# Mutations in a nanobody against anaerobic ribonucleoside-triphosphate reductase-activating protein

Target, from the anaerobic ribonucleoside-triphosphate reductase-activating protein of Bacillaceae: MTALNVAGVYHDSISNGEGWRSVLFVSGCPHRCKGCHNPNTWQQEFGSPYNEEEVFEQLTDNELLDGVTFSGGEPFLYTETLLPLARKIKEKGLNIWVYTGYVWEELLEHAENDLCTHQFLETIDVLVDGRFEIQKKDPSLKFRGSRNQRIIDVKASIKEGVLIELEE

Starting nanobody, numbered sequentially along the chain: EVQLVESGGGLVQPGGSLTLSCAASGFTFSTNYLAWYRQAPGKKRELVAYIRDNGYTKYMKSVKGRFTISRDNAKNSVYLQMNSLRAEDTAVYYCAAFSASSLLPYWGQGTLVTVSS

Computed backbone of the complex, before any changes:
Amino acid sequence: MTALNVAGVYHDSISNGEGWRSVLFVSGCPHRCKGCHNPNTWQQEFGSPYNEEEVFEQLTDNELLDGVTFSGGEPFLYTETLLPLARKIKEKGLNIWVYTGYVWEELLEHAENDLCTHQFLETIDVLVDGRFEIQKKDPSLKFRGSRNQRIIDVKASIKEGVLIELEE
Amino acid sequence: EVQLVESGGGLVQPGGSLTLSCAASGFTFSTNYLAWYRQAPGKKRELVAYIRDNGYTKYMKSVKGRFTISRDNAKNSVYLQMNSLRAEDTAVYYCAAFSASSLLPYWGQGTLVTVSS
């Protein structure tokens, strides 16, 4: 199990996905995108040690939440660790958004050979995929920084067997 | 300069009603989520209700059915209609505005609501 450090928990966000959200920022990112919004999270040791119970309470300490977002470094490095947290969040009736530097097709291929990745994908309602690319930066975009990134309806995409994007 | 100015607070008897108003300036009001928070003495500030830019609303359980949040984008104003007031609703009420382009909300200075015989 890869050690997870928490870069931060952010409350009352409307900029990290649709609706009123709490955000978990994880540390550790293999992508190291030029112009990254969170360069401190490239290093896995940045932040504080993960404790599932503490993080769950921090993320869900607001009865008006619509959902939780996983972001920061790269959440898909920590699928085994995040899976039980994601299940608890879903049990509270909250939706899950995940930001990843990987693309959908890469994650599907990995999930064919890794049960934790497959199960983690199944907890996700919306995935924002793709690395931030400064040459495609567009400040007018909602919930993404560059035009190459996609906002994906995960449940619909799995059900239909084709990538289904959400409209902005 | 961003400003949020609350008004309408005061002393009211249990079971009474008040309307809080919040007038906003210095930002694009129509694309923001607007919220009312409250803070009673010795307690943490808590989110009471919010209204999205598309009009969707959500309320804490203890006020649902008694309080109504609304917005008037033409007047850059958000309101909180508070009915059937109880002693536990006594608090300073704050207006807040949230933008997708900013991590930090804008806050008003607050208006006191006291529910007492």

All structures and binding effects here are computed predictions, which only experiments could confirm.

1. The first candidate combined Y33L and Y56R, and its modelled interaction was far weaker than that of the starting design. In the binder's CDR1, Tyr33 had rested against target Ile14, Gly19 and Trp20 and hydrogen-bonded to the Gly19 backbone, whereas Tyr56 in CDR2 only grazed target Asp66. Losing Tyr33 seemed the likelier cause, but the candidate could not be placed reliably on the target.

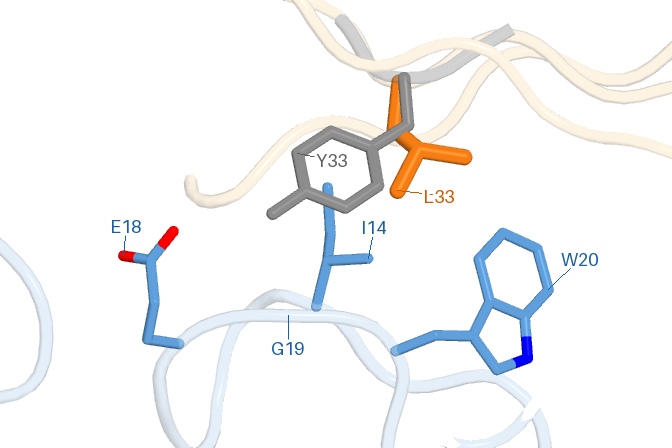
Y33L near target Ile14, Glu18, Gly19 and Trp20, with the old side chain gray, the new one orange and target residues blue. Dashes in these pictures mark polar contacts in a single prediction; the text counts only contacts that most of the models share.

2. Y33T with R52K, again made in the starting design, was expected to hurt. Arg52 in the binder's CDR2 had formed salt bridges with target Glu18 and Asp66. Lysine kept the charge but not arginine's broad guanidinium group, and threonine removed the ring at position 33. Either could have mattered, and the new contacts were uncertain.

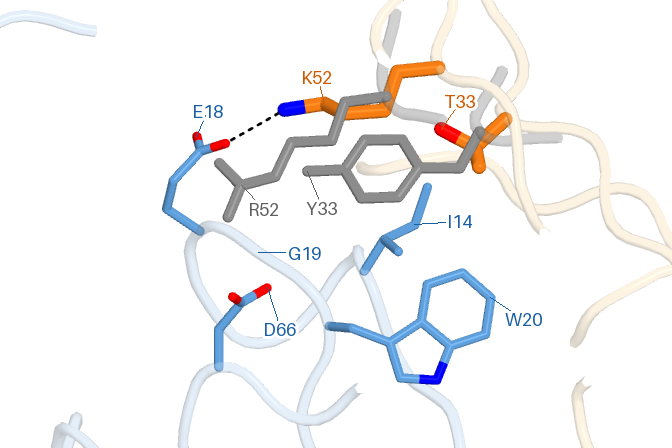
Y33T and R52K beside target Ile14, Glu18, Gly19, Trp20 and Asp66.

3. Pairing Y33F with R52L made the modelled interaction much weaker. No dependable structure emerged, but phenylalanine lacks the hydroxyl for a hydrogen bond to target Gly19, and leucine cannot form salt bridges. Keeping an aromatic ring at binder position 33 was not enough in this combination.

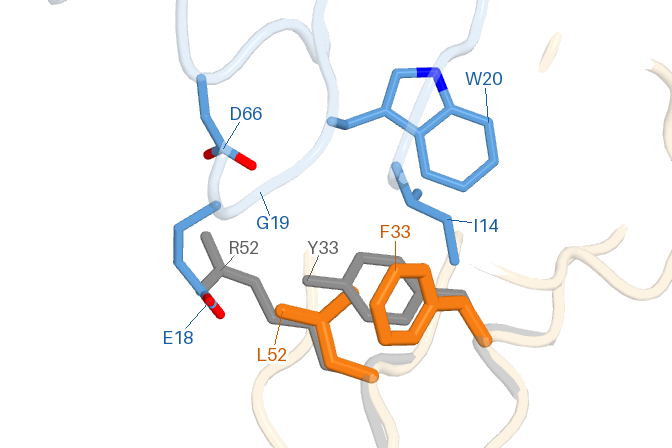
Y33F and R52L laid onto the earlier design's pose, with target Ile14, Glu18, Gly19, Trp20 and Asp66.

4. With K58Y and A100W, the modelled interaction got weaker. Binder Lys58 in CDR2 had lain against target Leu64, hydrogen-bonded to the Leu65 backbone and paired with the charge of Asp66. Binder Ala100 in CDR3 had touched target Ser15. The new binding geometry was uncertain, and the lost charge could not be separated from the added bulk.

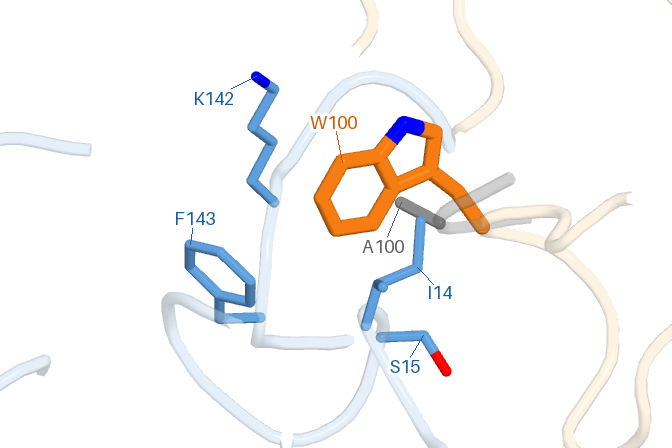
A100W with target Ile14, Ser15, Lys142 and Phe143.

5. S102Y and L104F left the modelled interaction about the same. Neither of these CDR3 positions held a steady contact with the target before or after mutation, so the added rings apparently found nothing to settle against. The starting design remained the best design so far.

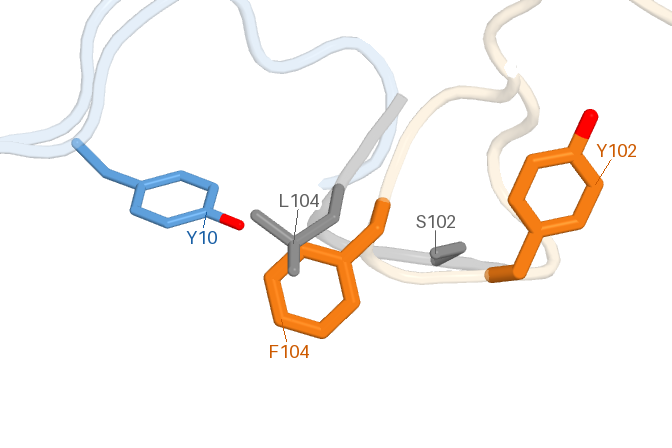
S102Y and L104F shown with target Tyr10.

6. Y33W together with L103M was expected to help. Binder Trp33 still covered target Ile14, Gly19 and Trp20, though without tyrosine's hydrogen bond. In CDR3, Met103 exchanged a backbone hydrogen bond to target Tyr10 for packing against Tyr10 and Phe25. Elsewhere, binder Tyr37 settled against target Asp12, the backbone of binder Ser102 bonded to target Ser15, and binder Lys58 lost its bond to target Leu65. Better nonpolar packing plausibly outweighed the lost bonds, although neither mutation could be credited alone. Both were carried forward.

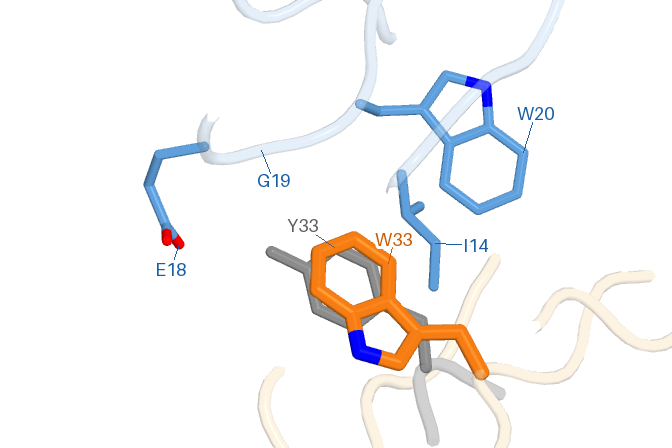
Y33W among target Ile14, Glu18, Gly19 and Trp20.

7. Adding W33V and S102D to the best design so far weakened the modelled interaction greatly. Valine offered much less surface than tryptophan to the target patch around Ile14 and Trp20, while aspartate put a charge where the binder's backbone had bonded to target Ser15. Both explanations were tentative, since the complex was not predicted with confidence.

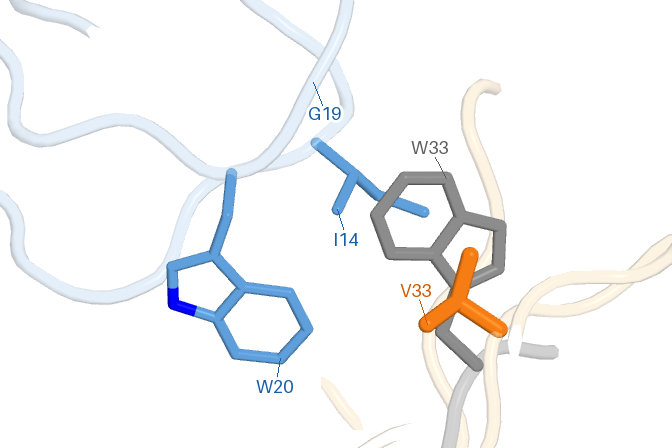
W33V with target Ile14, Gly19 and Trp20.

8. The candidate carrying Y59W and F98S had a far weaker modelled interaction. Binder Tyr59 in CDR2 had only brushed target Leu64, but Phe98 in CDR3 had pressed against target Asp12, Ile14 and Trp20. A small, polar serine probably left that largely nonpolar surface uncovered, though there was no trustworthy structure to check.

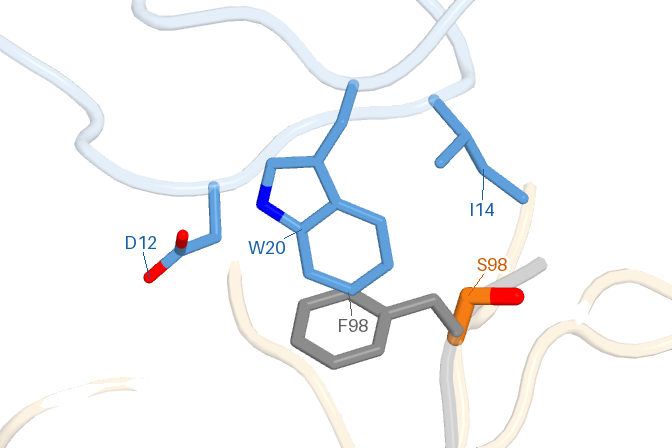
F98S laid onto the earlier design's pose, with target Asp12, Ile14 and Trp20.

9. R52Y, made alone, was expected to hurt badly. Binder Arg52 had bridged target Glu18 and Asp66, and a neutral tyrosine could not balance those acids. Although the new geometry was unresolved, this single mutation isolated the position and suggested that its charge pairing mattered.

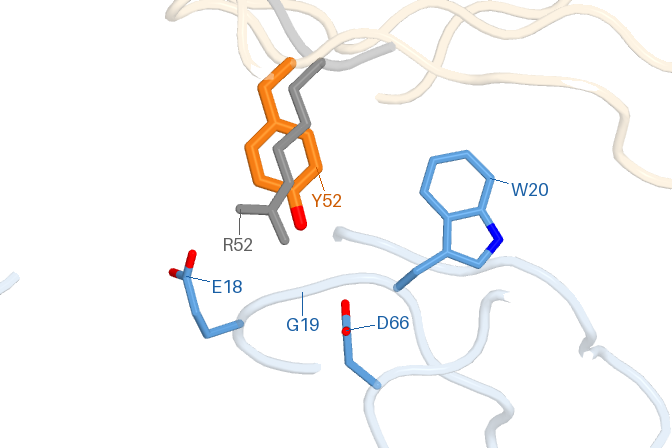
R52Y near target Glu18, Gly19, Trp20 and Asp66.

10. When R52K was combined with K58L, the modelled interaction became much weaker. Both original binder residues had formed salt bridges with target Asp66. Leucine removed one positive charge, and the shorter lysine at position 52 may have struggled to span target Glu18 and Asp66. The prediction was too uncertain to show which contacts survived.

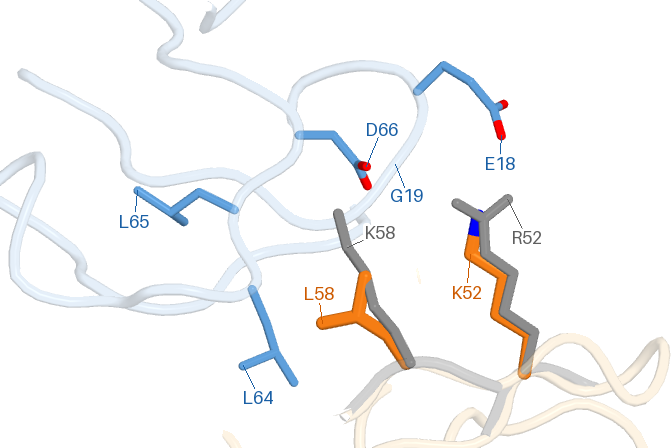
R52K and K58L laid onto the earlier design's pose, with target Glu18, Gly19, Leu64, Leu65 and Asp66.

11. A100Y made the modelled interaction stronger. Binder Ala100 had by now only skimmed target Ile14 and Ser15, whereas tyrosine lay against Ile14 and reached Lys142 and Phe143 in another target loop. Binder Met60 also gained contact with target Glu63. The ring probably covered surface that a methyl group could not reach, and this candidate became the best design so far.

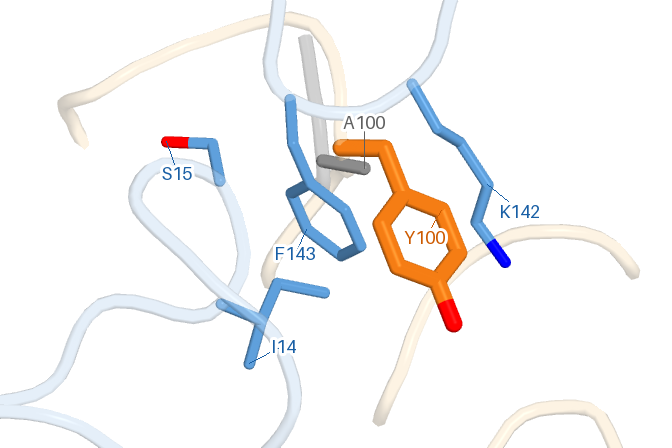
A100Y beside target Ile14, Ser15, Lys142 and Phe143.

12. Y100H was expected to make little difference. Histidine kept the packing with target Ile14 and Lys142 and added a hydrogen bond to the Ile14 backbone, but lost Phe143. The contact between binder Met60 and target Glu63 also disappeared. The new bond may have offset the smaller ring, and the binder retained Tyr100.

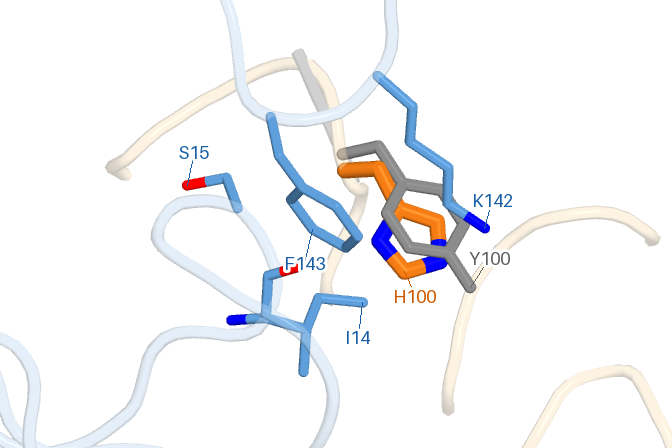
Y100H with target Ile14, Ser15, Lys142 and Phe143.

13. After Y50M, the modelled interaction was weaker. Tyr50 in the binder's CDR2 had touched both Trp20 and Leu64 of the target, but methionine kept only Trp20, and binder Met60 again lost target Glu63. A broad, rigid ring seemed better suited than a flexible chain to spanning these hydrophobic residues.

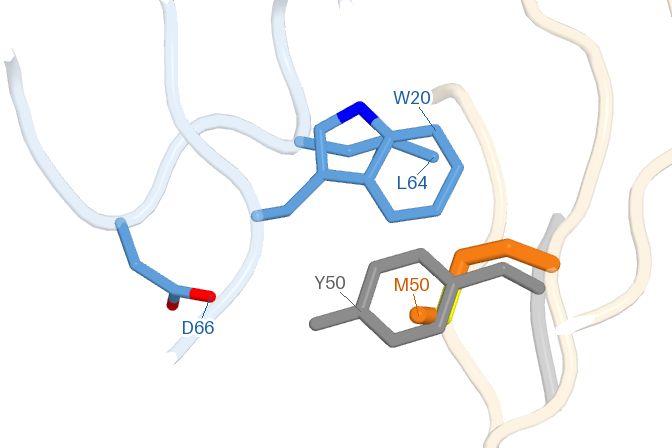
Y50M near target Trp20, Leu64 and Asp66.

14. W33V plus K58M was expected to hurt severely. Binder Val33 still met target Ile14 and Trp20 but no longer reached Gly19. Binder Met58 only grazed target Leu64, where lysine had packed and bonded to the backbone, and the salt bridge to target Asp66 was gone. Either site could have contributed to the loss.

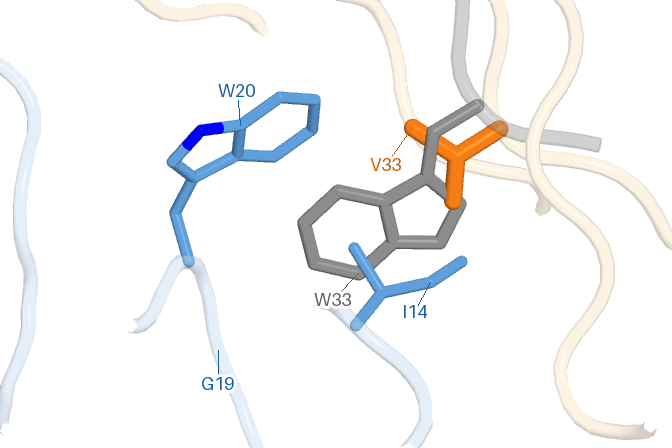
W33V beside target Ile14, Gly19 and Trp20.

15. W33V by itself made the modelled interaction far weaker. Valine again touched target Ile14 and Trp20 without reaching Gly19, and binder Met103 lost its packing against target Tyr10. This mutation was therefore enough for a large loss even with binder Lys58 intact. Glycine leaves the backbone exposed, and a flat ring probably covered it in a way that a short, branched side chain could not.

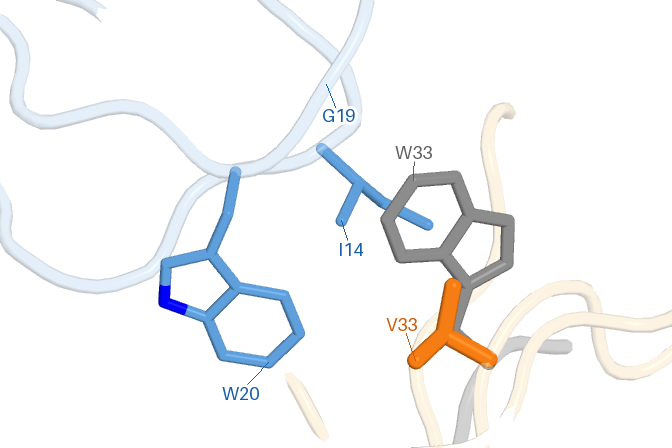
W33V shown with target Ile14, Gly19 and Trp20.

16. With N32Y and L104E, the modelled interaction got stronger. Neither position 32 in CDR1 nor position 104 in CDR3 touched the target consistently, before or after, so the contacts did not explain the gain. Both mutations were kept in the best design so far.

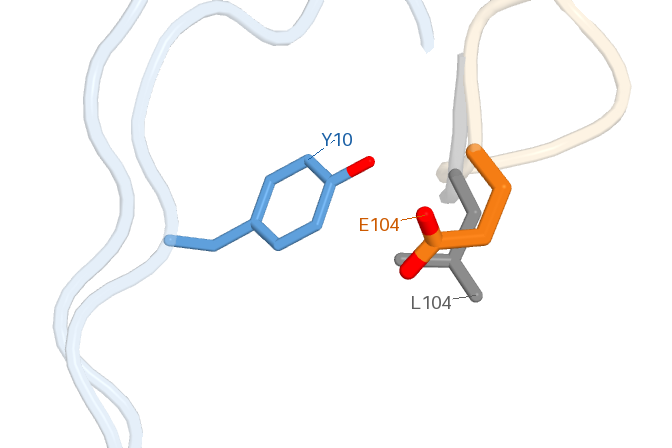
L104E shown with target Tyr10.

17. R52L and M103F together weakened the modelled interaction sharply. Binder Leu52 made no lasting contact in place of the salt bridges to target Glu18 and Asp66. Binder Phe103 merely brushed target Ser15, giving up methionine's packing against Tyr10 and Phe25. The rigid ring may have fitted poorly there, but its share of the loss was unknown.

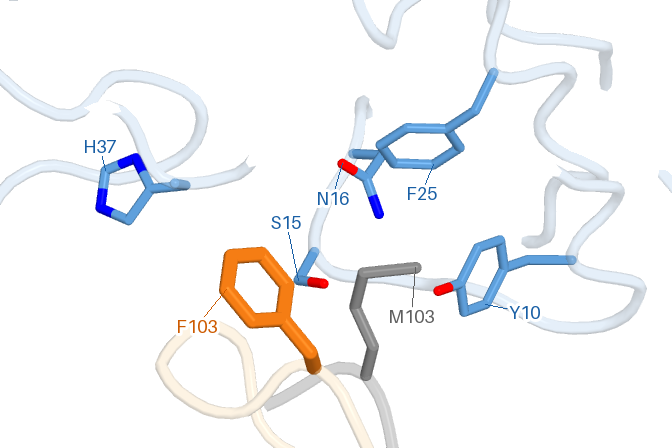
M103F with target Tyr10, Ser15, Asn16, Phe25 and His37.

18. The combination of R52T and E104W was expected to hurt. Binder Thr52 lost the salt bridges to target Glu18 and Asp66, while binder Trp104 gained packing against target Tyr10. That new contact may have softened the loss, but the candidate was not kept.

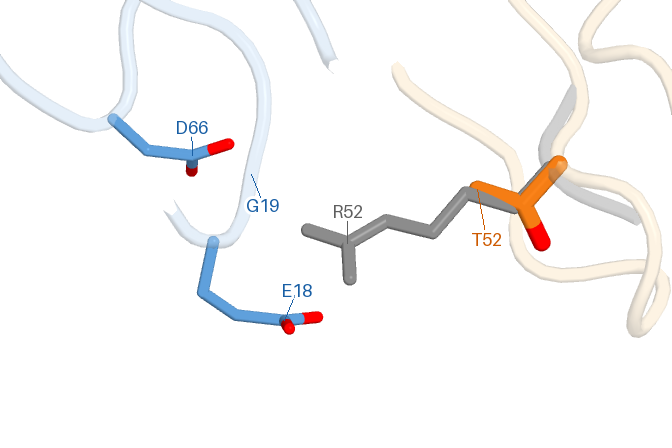
R52T near target Glu18, Gly19 and Asp66.

Candidate 16 was the best overall. It carried N32Y, Y33W, A100Y, L103M and L104E, and its modelled interaction was far stronger than at the start, with a confidently predicted interface.

Final sequence: EVQLVESGGGLVQPGGSLTLSCAASGFTFSTYWLAWYRQAPGKKRELVAYIRDNGYTKYMKSVKGRFTISRDNAKNSVYLQMNSLRAEDTAVYYCAAFSYSSMEPYWGQGTLVTVSS

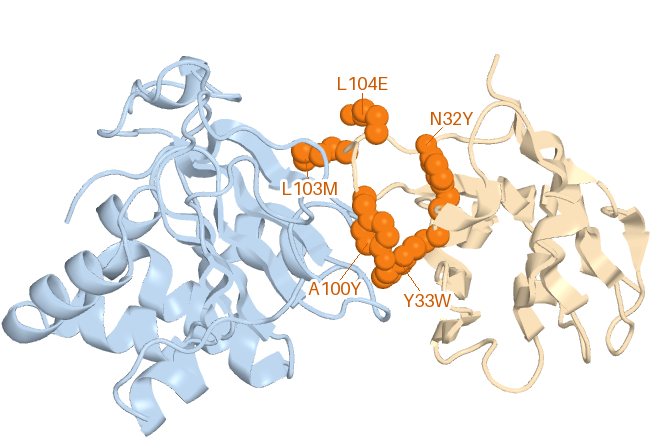
The whole final complex, with the target pale blue, the binder pale orange and side chains that differ from the start as orange spheres.

Against this target, the predictions favored aromatic packing beside positive charge. Binder Trp33, Tyr50 and Phe98, supported by framework Leu47, covered the target loop surface formed by Ile14, Gly19, Trp20 and Leu64. Binder Arg52 paired with target Glu18 and Asp66, and binder Lys58 shared Asp66. Tyrosine or histidine at binder position 100 extended the interface to target Lys142, while binder Met103 lay against the target's strand residues Tyr10 and Phe25. Binder Tyr32 and Glu104 were favored as a pair, for no evident structural reason.

The clearest things to avoid were trading the binder's rings at positions 33 and 50 for aliphatic side chains, and replacing Arg52, for which no candidate found an equal. Losing binder Lys58 or Phe98 was also disfavored, though those changes were seen only alongside other mutations.